# A minibinder against a Nitrospinota low-complexity protein

The target was a low-complexity protein from unclassified Nitrospinota.

Target sequence: MIRKMKVDNTAKILRQIEDKVKLNLIDINFSGLDLRGYDFKGMTLAKCNFHNASLAGVDMSGAFLAESNLSGAKLMGTKFRNAILNKANMSHADLTGADMSGASLQETDLSHSNLMKAALGNANLKLAKLVEANLKEASLSMANLQEANLQKADLGLALLIGTNFIKANLSHANLQGATYTRAQFNGANLTGIKGYYI

Starting binder: ESEKQKELKDAKKTLQRLIDDDDDDDDDDDDDDDDEEELEDATEKVNKITVDVDKANDEIIKVRFLLAEADQKLN

Co-folded model of the target and the binder:
């Protein structure tokens, strides 16, 4: 029975992680699990399913999470420093205060996520989807958001020093109170933007 | 790979330093053209190196997937 086999395999995998065994994983289903207290630092977790998982405060620094599903996950304060999240689904996730500094997030879906106070300095968000994301008080200094879709995103009070928004969609986004010294907006869609002053 | 990431990190440090120095230099009106050109050059360097880093990272991601698939077959 496929579902029973996957649950048994997942329990074995979690026991190995508790025993500090480094694993290279693909297509593992962790959806809905409480994973707080596990150490995923540096692990390969390709195409893994973390939908609605509880990961608050978990260390996933340096993890390879490309094409993984983290949609709806509880990621408050989760550490993703230098993680690879390319093409991951993080839509509707709670990333409040998460550390994503230096992360690779190309083509990642962060739409409708809560990134309030998240650290995204030097992150690569090229072509990411951030539609209606909450980025209030987030730090995106030196981040690459080329061609990202930030339609209706809330960047209020965000730090955008040197941030690259070339060709990004910032239509109806909020930049009120943001610091955007040396941010690049060449070719960006600024229709209806608030808080951007030339 | 590692060399391109270091090059990007160094270029970003240079750009950040130039941004910080610009904030401190309120007394000197006529040097603005040289400072602005230097900032623009540093910005362009960061953008160019970023393209090279992105291409290298795409190849690394392909290898990481292949390794994960191979490891799954062994487990």
């Amino acid at each position: 029975m496929i579902r029973k086999m996957k649950v048994d395999n997942t329990a074995k995998i979690l026991r190995q992680i508790e025993d500090k065994v480094k694993l290279n994983l693909i297509d593992i289903n962790f959806s809905g699990l409480d994973l707080r207290g596990y150490d995923f630092k540096g692990m390969t977790l390709a195409k893994c399913n973390f939908h609605n998982a509880s990961l608050a405060g978990v260390d996933m620094s340096g993890a390879f999470l490309a094409e993984s599903n983290l949609s709806g996950a509880k990621l408050m304060g989760t550490k993703f420093r230098n993680a690879i999240l390319n093409k991951a689904n993080m839509s509707h996730a709670d990333l409040t205060g998460a550390d994503m500094s230096g992360a690779s997030l190309q083509e990642t879906d962060l739409s409708h996520s809560n990134l309030m106070k998240a650290a995204l300095g030097n992150a690569n968000l090229k072509l990411a989807k951030l539609v209606e994301a909450n980025l209030k008080e987030a730090s995106l200094s030196m981040a690459n958001l080329q061609e990202a879709n930030l339609q209706k995103a809330d960047l209020g009070l965000a730090l955008l020093i040197g941030t690259n928004f070339i060709k990004a969609n910032l239509s109806h986004a909020n930049l009120q109170g943001a610091t955007y010294t040396r941010a690049q907006f060449n070719g960006a869609n600024l229709t209806g933007i608030k808080g951007y002053y030339i | 790979e590692s060399e391109k990431q270091k090059e990007l990190k160094d270029a970003k440090k240079t750009l950040q330093r130039l941004i910080d120095d610009d904030d401190d230099d309120d007394d000197d009106d006529d040097d603005d053209d040289d400072d602005e050109e230097e900032l623009e050059d540093a910005t362009e360097k960061v953008n160019k190196i970023t393209v090279d880093v992105d291409k290298a990272n795409d190849e690394i991601i392909k290898v990481r997937f292949l390794l994960a698939e191979a490891d799954q077959k062994l487990n």

All structures and binding outcomes described here were computational predictions, not measurements.

## The two ends of the interface

Relative to the starting binder, the first parent sequence, K12Q with D54S and N75D made the predicted interaction far weaker. Binder K12 had hydrogen-bonded to the backbone of target M142, and binder D54 to target N124, while N75 had no steady partner. The variant could not be placed reliably, so the cause remained unresolved.

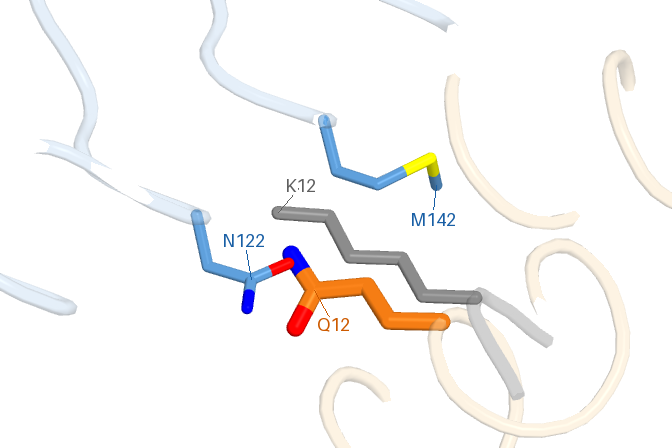
K12Q near target N122 and M142, with the old side chain gray, the new one orange and target residues blue. These views use one predicted model apiece and draw its polar contacts as dashes; the text counts only contacts that most of the models share.

The E36Y and A68V variant looked like a worse binder than the parent sequence in the prediction, and its position was uncertain. Binder E36 had formed a salt bridge with target R182, and A68 had grazed target L25, I26 and T44. Either larger side chain may have fitted poorly.

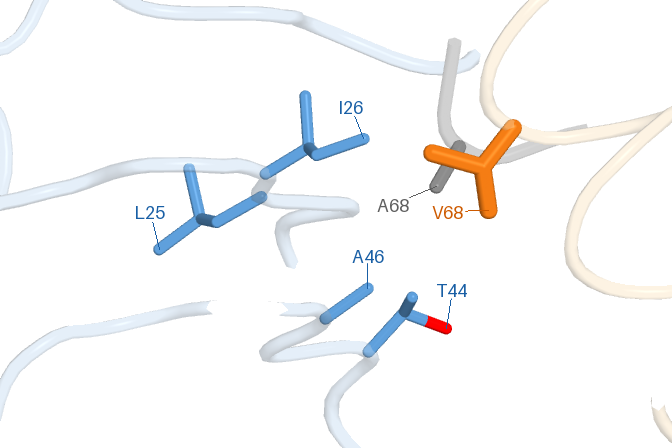
A68V beside target L25, I26, T44 and A46.

The modelled interface for K12R with L39I was about as good as that of the parent sequence, which was retained. Binder R12 bonded to the backbone of target N122 instead of M142, and I39 lay against target R182 as leucine had. Binder Q72 lost its hydrogen bond to the backbone of target I26.

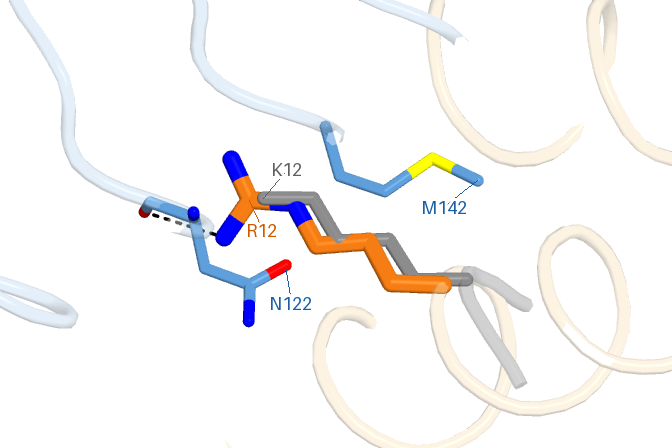
K12R with target N122 and M142.

## The nonpolar patches and target R182

With D22E and N57M, predicted affinity increased, and this variant became the parent sequence. In helix 2, binder N57 had lacked a steady contact, whereas methionine reached target I84. In helix 1, E22 only brushed target R182, where D22 had formed a salt bridge. The added nonpolar packing was a plausible explanation, although neither substitution was tested alone.

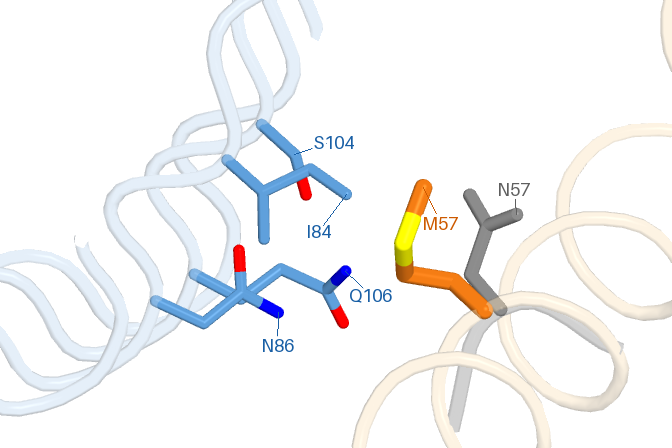
N57M among target I84, N86, S104 and Q106.

When I19E and Q72W were tried, modelled binding dropped sharply. Binder E19 gained a backbone hydrogen bond with target R182 but gave up isoleucine's packing against target I161. W72 rested on target I26 and I28 without glutamine's hydrogen bond. Binder L15 also lost target M142, and binder E36 and L39 their interactions with target R182, suggesting that a charge at position 19 unsettled its surroundings.

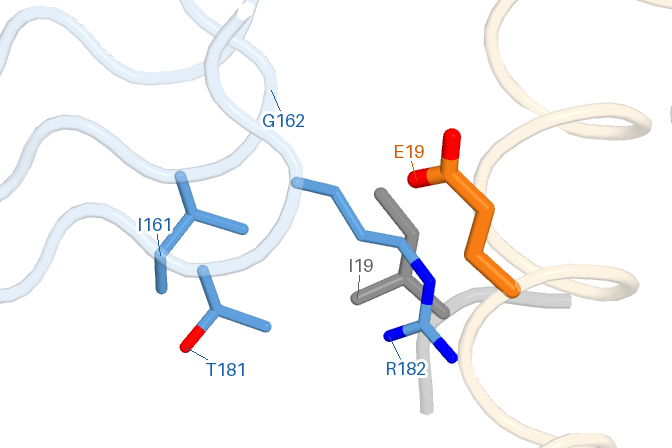
I19E near target I161, G162, T181 and R182.

E36K with F65W was a large predicted regression from the parent sequence, with no dependable binding geometry. Binder E36 had paired with target R182, which lysine might repel. Binder F65 had nestled among target A46, K47, F64, A66 and E67, where tryptophan might be too bulky.

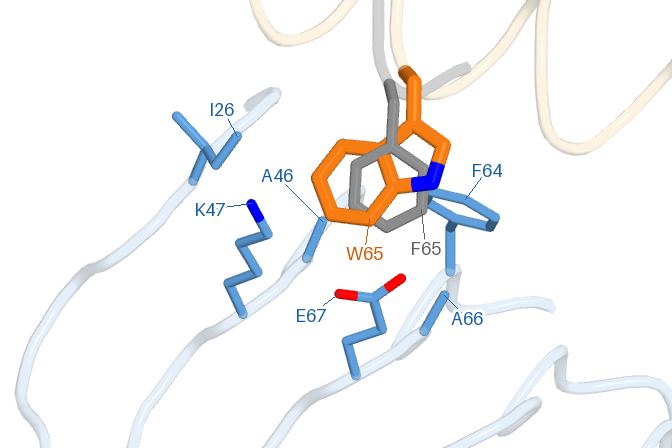
F65W among target I26, A46, K47, F64, A66 and E67.

Relative to the parent sequence, Q16M with Q72F made the predicted interaction neither stronger nor weaker, and neither was kept. Binder M16 settled against target M142 and I161, which glutamine had only skimmed. F72 stayed on target I26 but could not hydrogen-bond to its backbone, so gain and loss may have cancelled.

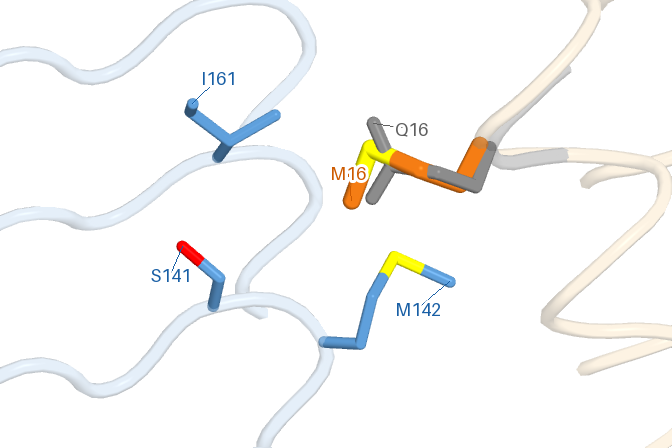
Q16M beside target S141, M142 and I161.

The L39I, E40D and T50Q variant looked like a better binder in the prediction and became the parent sequence. Binder D40 formed a salt bridge with target R182, which the longer glutamate had scarcely met. I39 preserved the packing against that arginine, and Q50 lightly contacted target N124 and N144. Better charge pairing may have helped, but no variant isolated it.

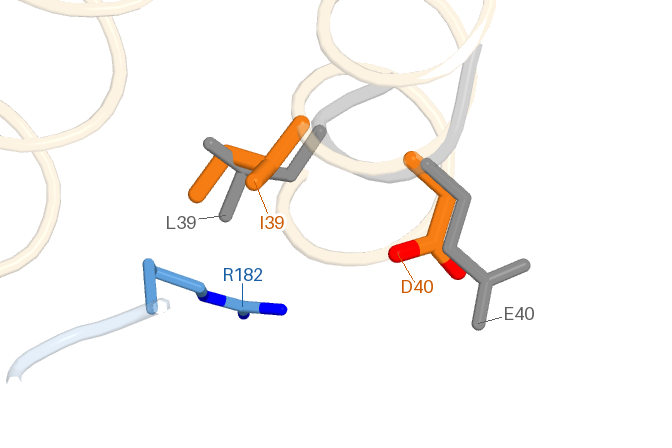
L39I and E40D beside target R182.

## Around target N124, M142 and F64

The computed interface for D54E with R64I was worse than that of the parent sequence. Binder E54 kept the hydrogen bond to target N124 and added another to target N144, plus a salt bridge with target K126. Binder I64 still lay against target F64 but lacked arginine's hydrogen bond to target T44. That loss may have outweighed the additions.

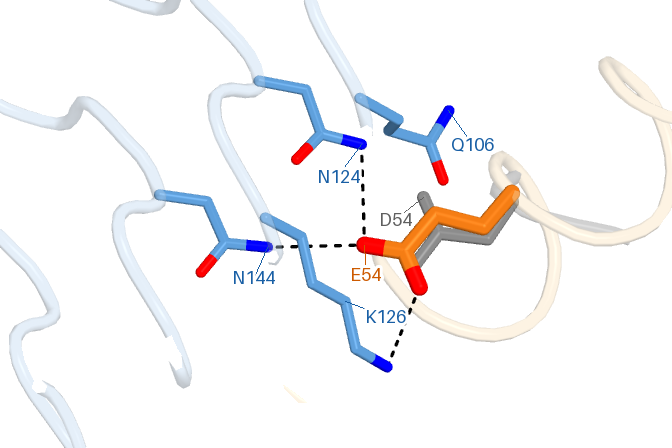
D54E among target Q106, N124, K126 and N144.

With L15F and E69D, expected affinity decreased. Binder F15 extended beyond target M142 to G162 and R182, but binder Q16 lost its packing against target M142, and I19 against target I161. The ring may have crowded out its neighbours. D69 also gave up a faint contact with target I26.

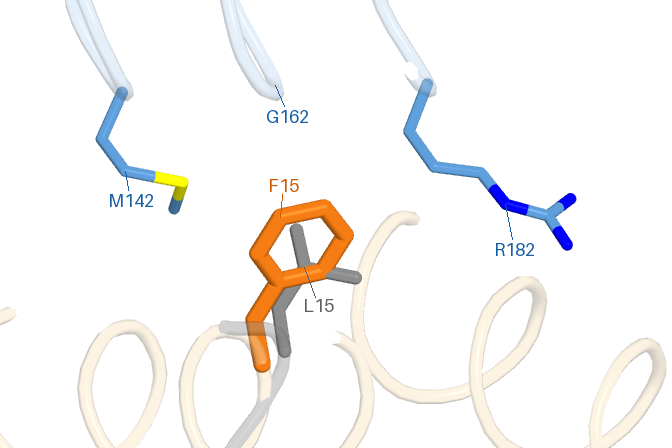
L15F with target M142, G162 and R182.

When Q16L and F65L were tried, modelled binding held steady, and the parent sequence stayed. Binder L16 left target M142 and only grazed I161, while L65 retained just target F64 from phenylalanine's broad patch. The contacts did not explain why these losses were tolerated.

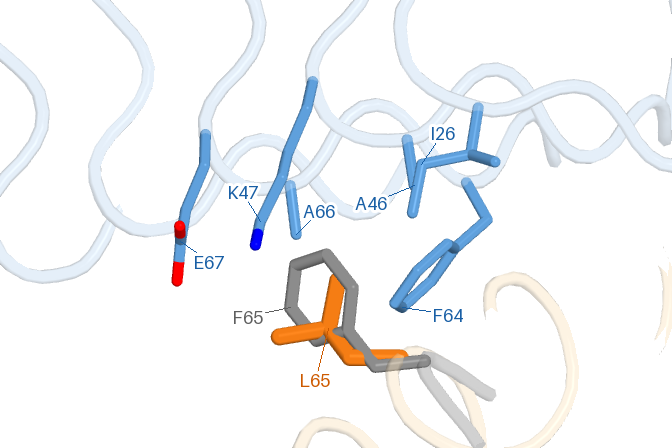
F65L among target I26, A46, K47, F64, A66 and E67.

L15S, F65Y and E69R together marked a large predicted step back from the parent sequence. Binder Y65 added hydrogen bonds to target E67 and the A66 backbone, and binder K12 engaged target N122. However, the small S15 hardly reached target M142, and R69 leaned on target I26, which binder A68 lost, while approaching target K47. Lost packing and repulsion between positive charges were both plausible causes.

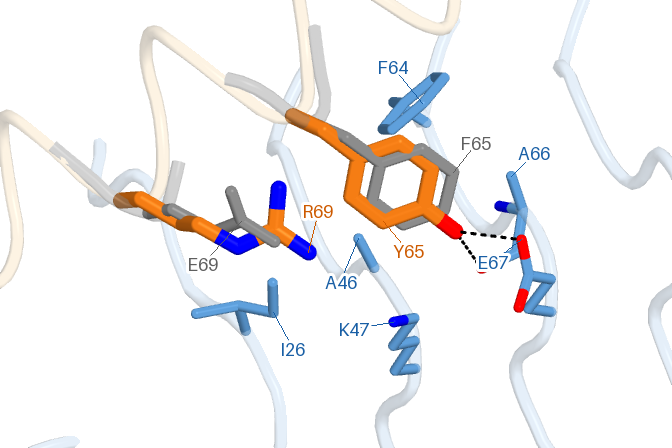
F65Y and E69R near target I26, A46, K47, F64, A66 and E67.

Relative to the parent sequence, D35L with D54N made the predicted interaction stronger, and both were carried forward. Binder N54 hydrogen-bonded to target N124 as aspartate had, position 35 had no steady target contact before or after, and binder E36 lost its salt bridge with target R182. Both substitutions removed negative charge from a very acidic binder, but the contacts did not account for the gain.

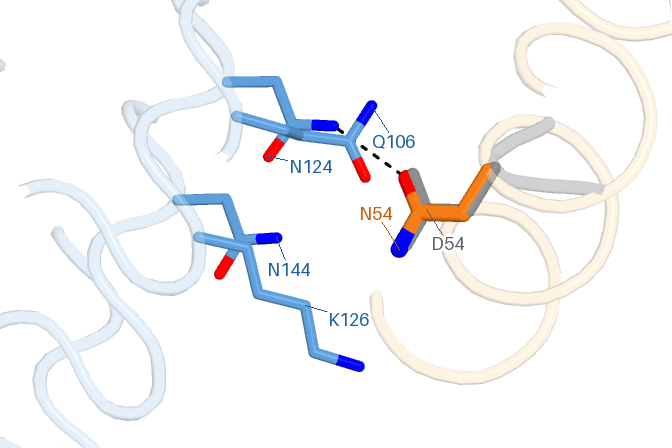
D54N among target Q106, N124, K126 and N144.

The D23E and I61P variant looked like a far worse binder than the parent sequence, with no trustworthy placement in the prediction. Binder D23 had merely brushed target T181, whereas I61 had sat against target F64, I84 and N86. Proline lacks the backbone hydrogen that a helix needs and probably distorted helix 2.

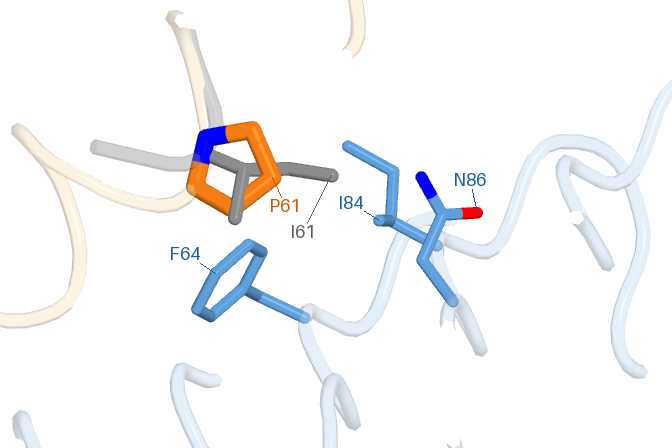
I61P beside target F64, I84 and N86.

## The surface from target I161 to Q184

The modelled interface for E36S with L67I roughly equalled that of the parent sequence, which was retained. Binder S36 hydrogen-bonded to target R182, by then only grazed by glutamate, and I67 made a slight new contact with target N24. Binder K12 lost its packing against target M142, perhaps offsetting these additions.

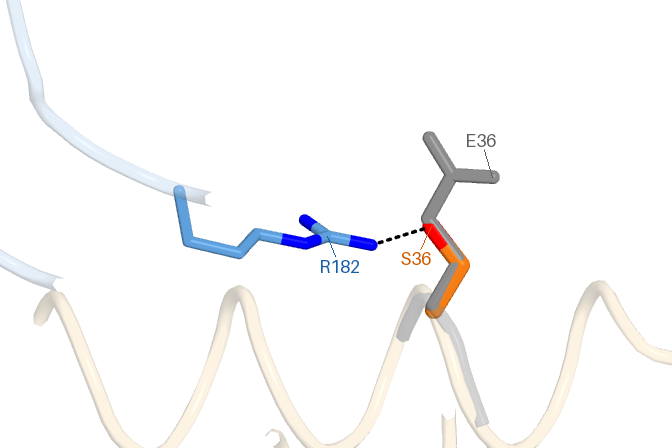
E36S beside target R182.

With I19T, Q50E and A68N, predicted affinity decreased greatly. Binder T19, smaller and more polar than isoleucine, kept only glancing contact with target I161 and R182. E50 and N68 still met target N144 and I26, respectively, but binder N47 lost its bond to target N164, and binder D71 its hold on target N24. With losses at both ends, no single substitution could be blamed.

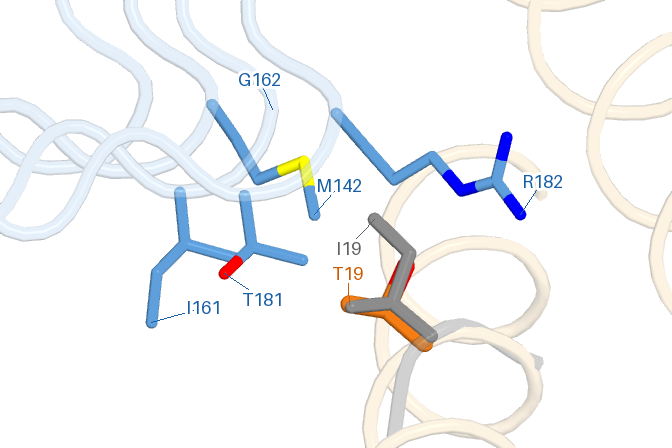
I19T near target M142, I161, G162, T181 and R182.

When N47D and N54G were tried, computed binding dropped, although binder E36 regained its salt bridge with target R182. Binder D47 kept the hydrogen bond to target Q184 but not N164, possibly because aspartate's side chain cannot donate one. G54 lost the bond to target N124 and may also have loosened the helix.

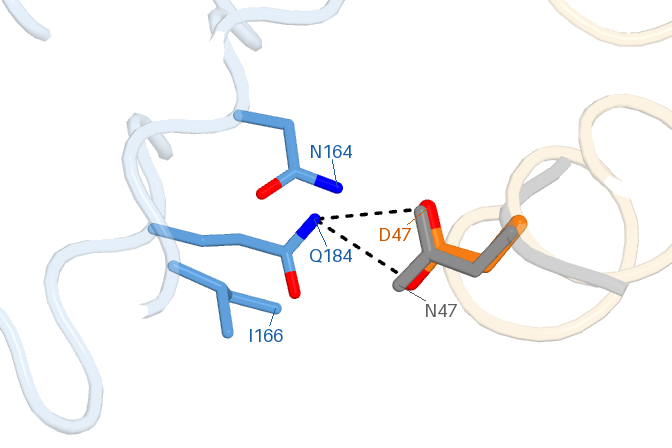
N47D with target N164, I166 and Q184.

D10E with E36S brought essentially no predicted change from the parent sequence and was not kept. Binder position 10 had no steady partner in either form. S36 again replaced a faint contact with a hydrogen bond to target R182, suggesting that this bond added little.

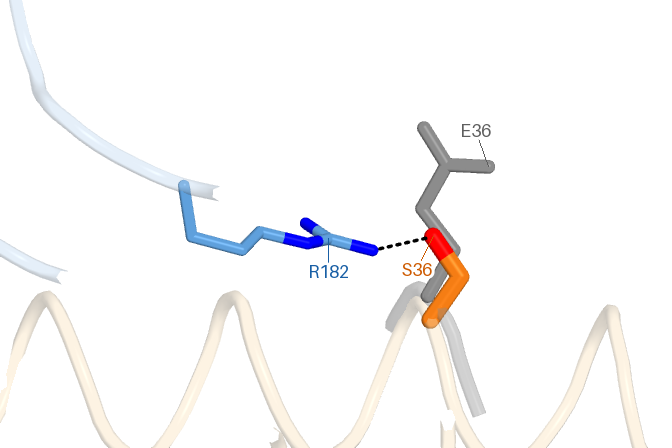
E36S with target R182.

## The whole interface

The best design carried D22E, D35L, L39I, E40D, T50Q, D54N and N57M. It was predicted to bind far better than the starting binder, through a confidently modelled interface.

Final binder: ESEKQKELKDAKKTLQRLIDDEDDDDDDDDDDDDLEEEIDDATEKVNKIQVDVNKAMDEIIKVRFLLAEADQKLN

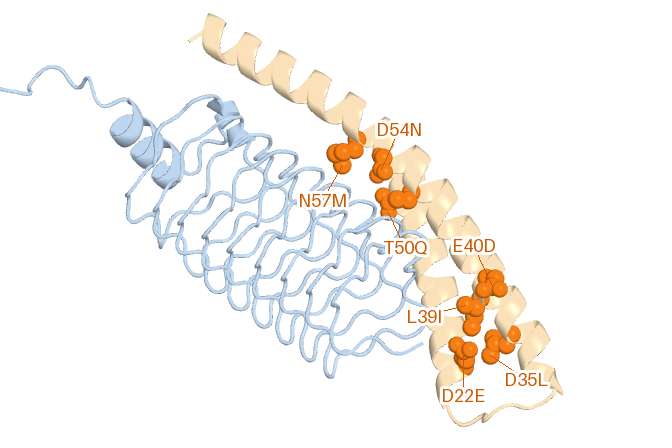
The final complex, with the target pale blue, the binder pale orange and side chains that differ from the start as orange spheres.

The predictions favored nonpolar binder side chains on three target patches: L15 and I19 at target M142 and I161, M57 and I61 around target I84, and F65 at target F64, where leucine was also tolerated. Target R182 was best served by packing from binder I19 and I39 alongside the acids E22 and D40, both salt-bridged to it in the final model. Hydrogen bonds completed the interface, from the neutral amides of binder N47 (to target N164 and Q184) and N54 (to target N124), and from binder R64 and D71 to target T44 and N24, respectively.

Because substitutions came in groups, the warnings remained inferences. The predictions disfavored variants with polar residues at binder position 19, serine or phenylalanine at 15, glycine or proline within helix 2, rings larger than phenylalanine at 65, residues larger than alanine at 68, or added positive charge near target K47 or R182. They generally favored preserving established contacts over trading them for new ones.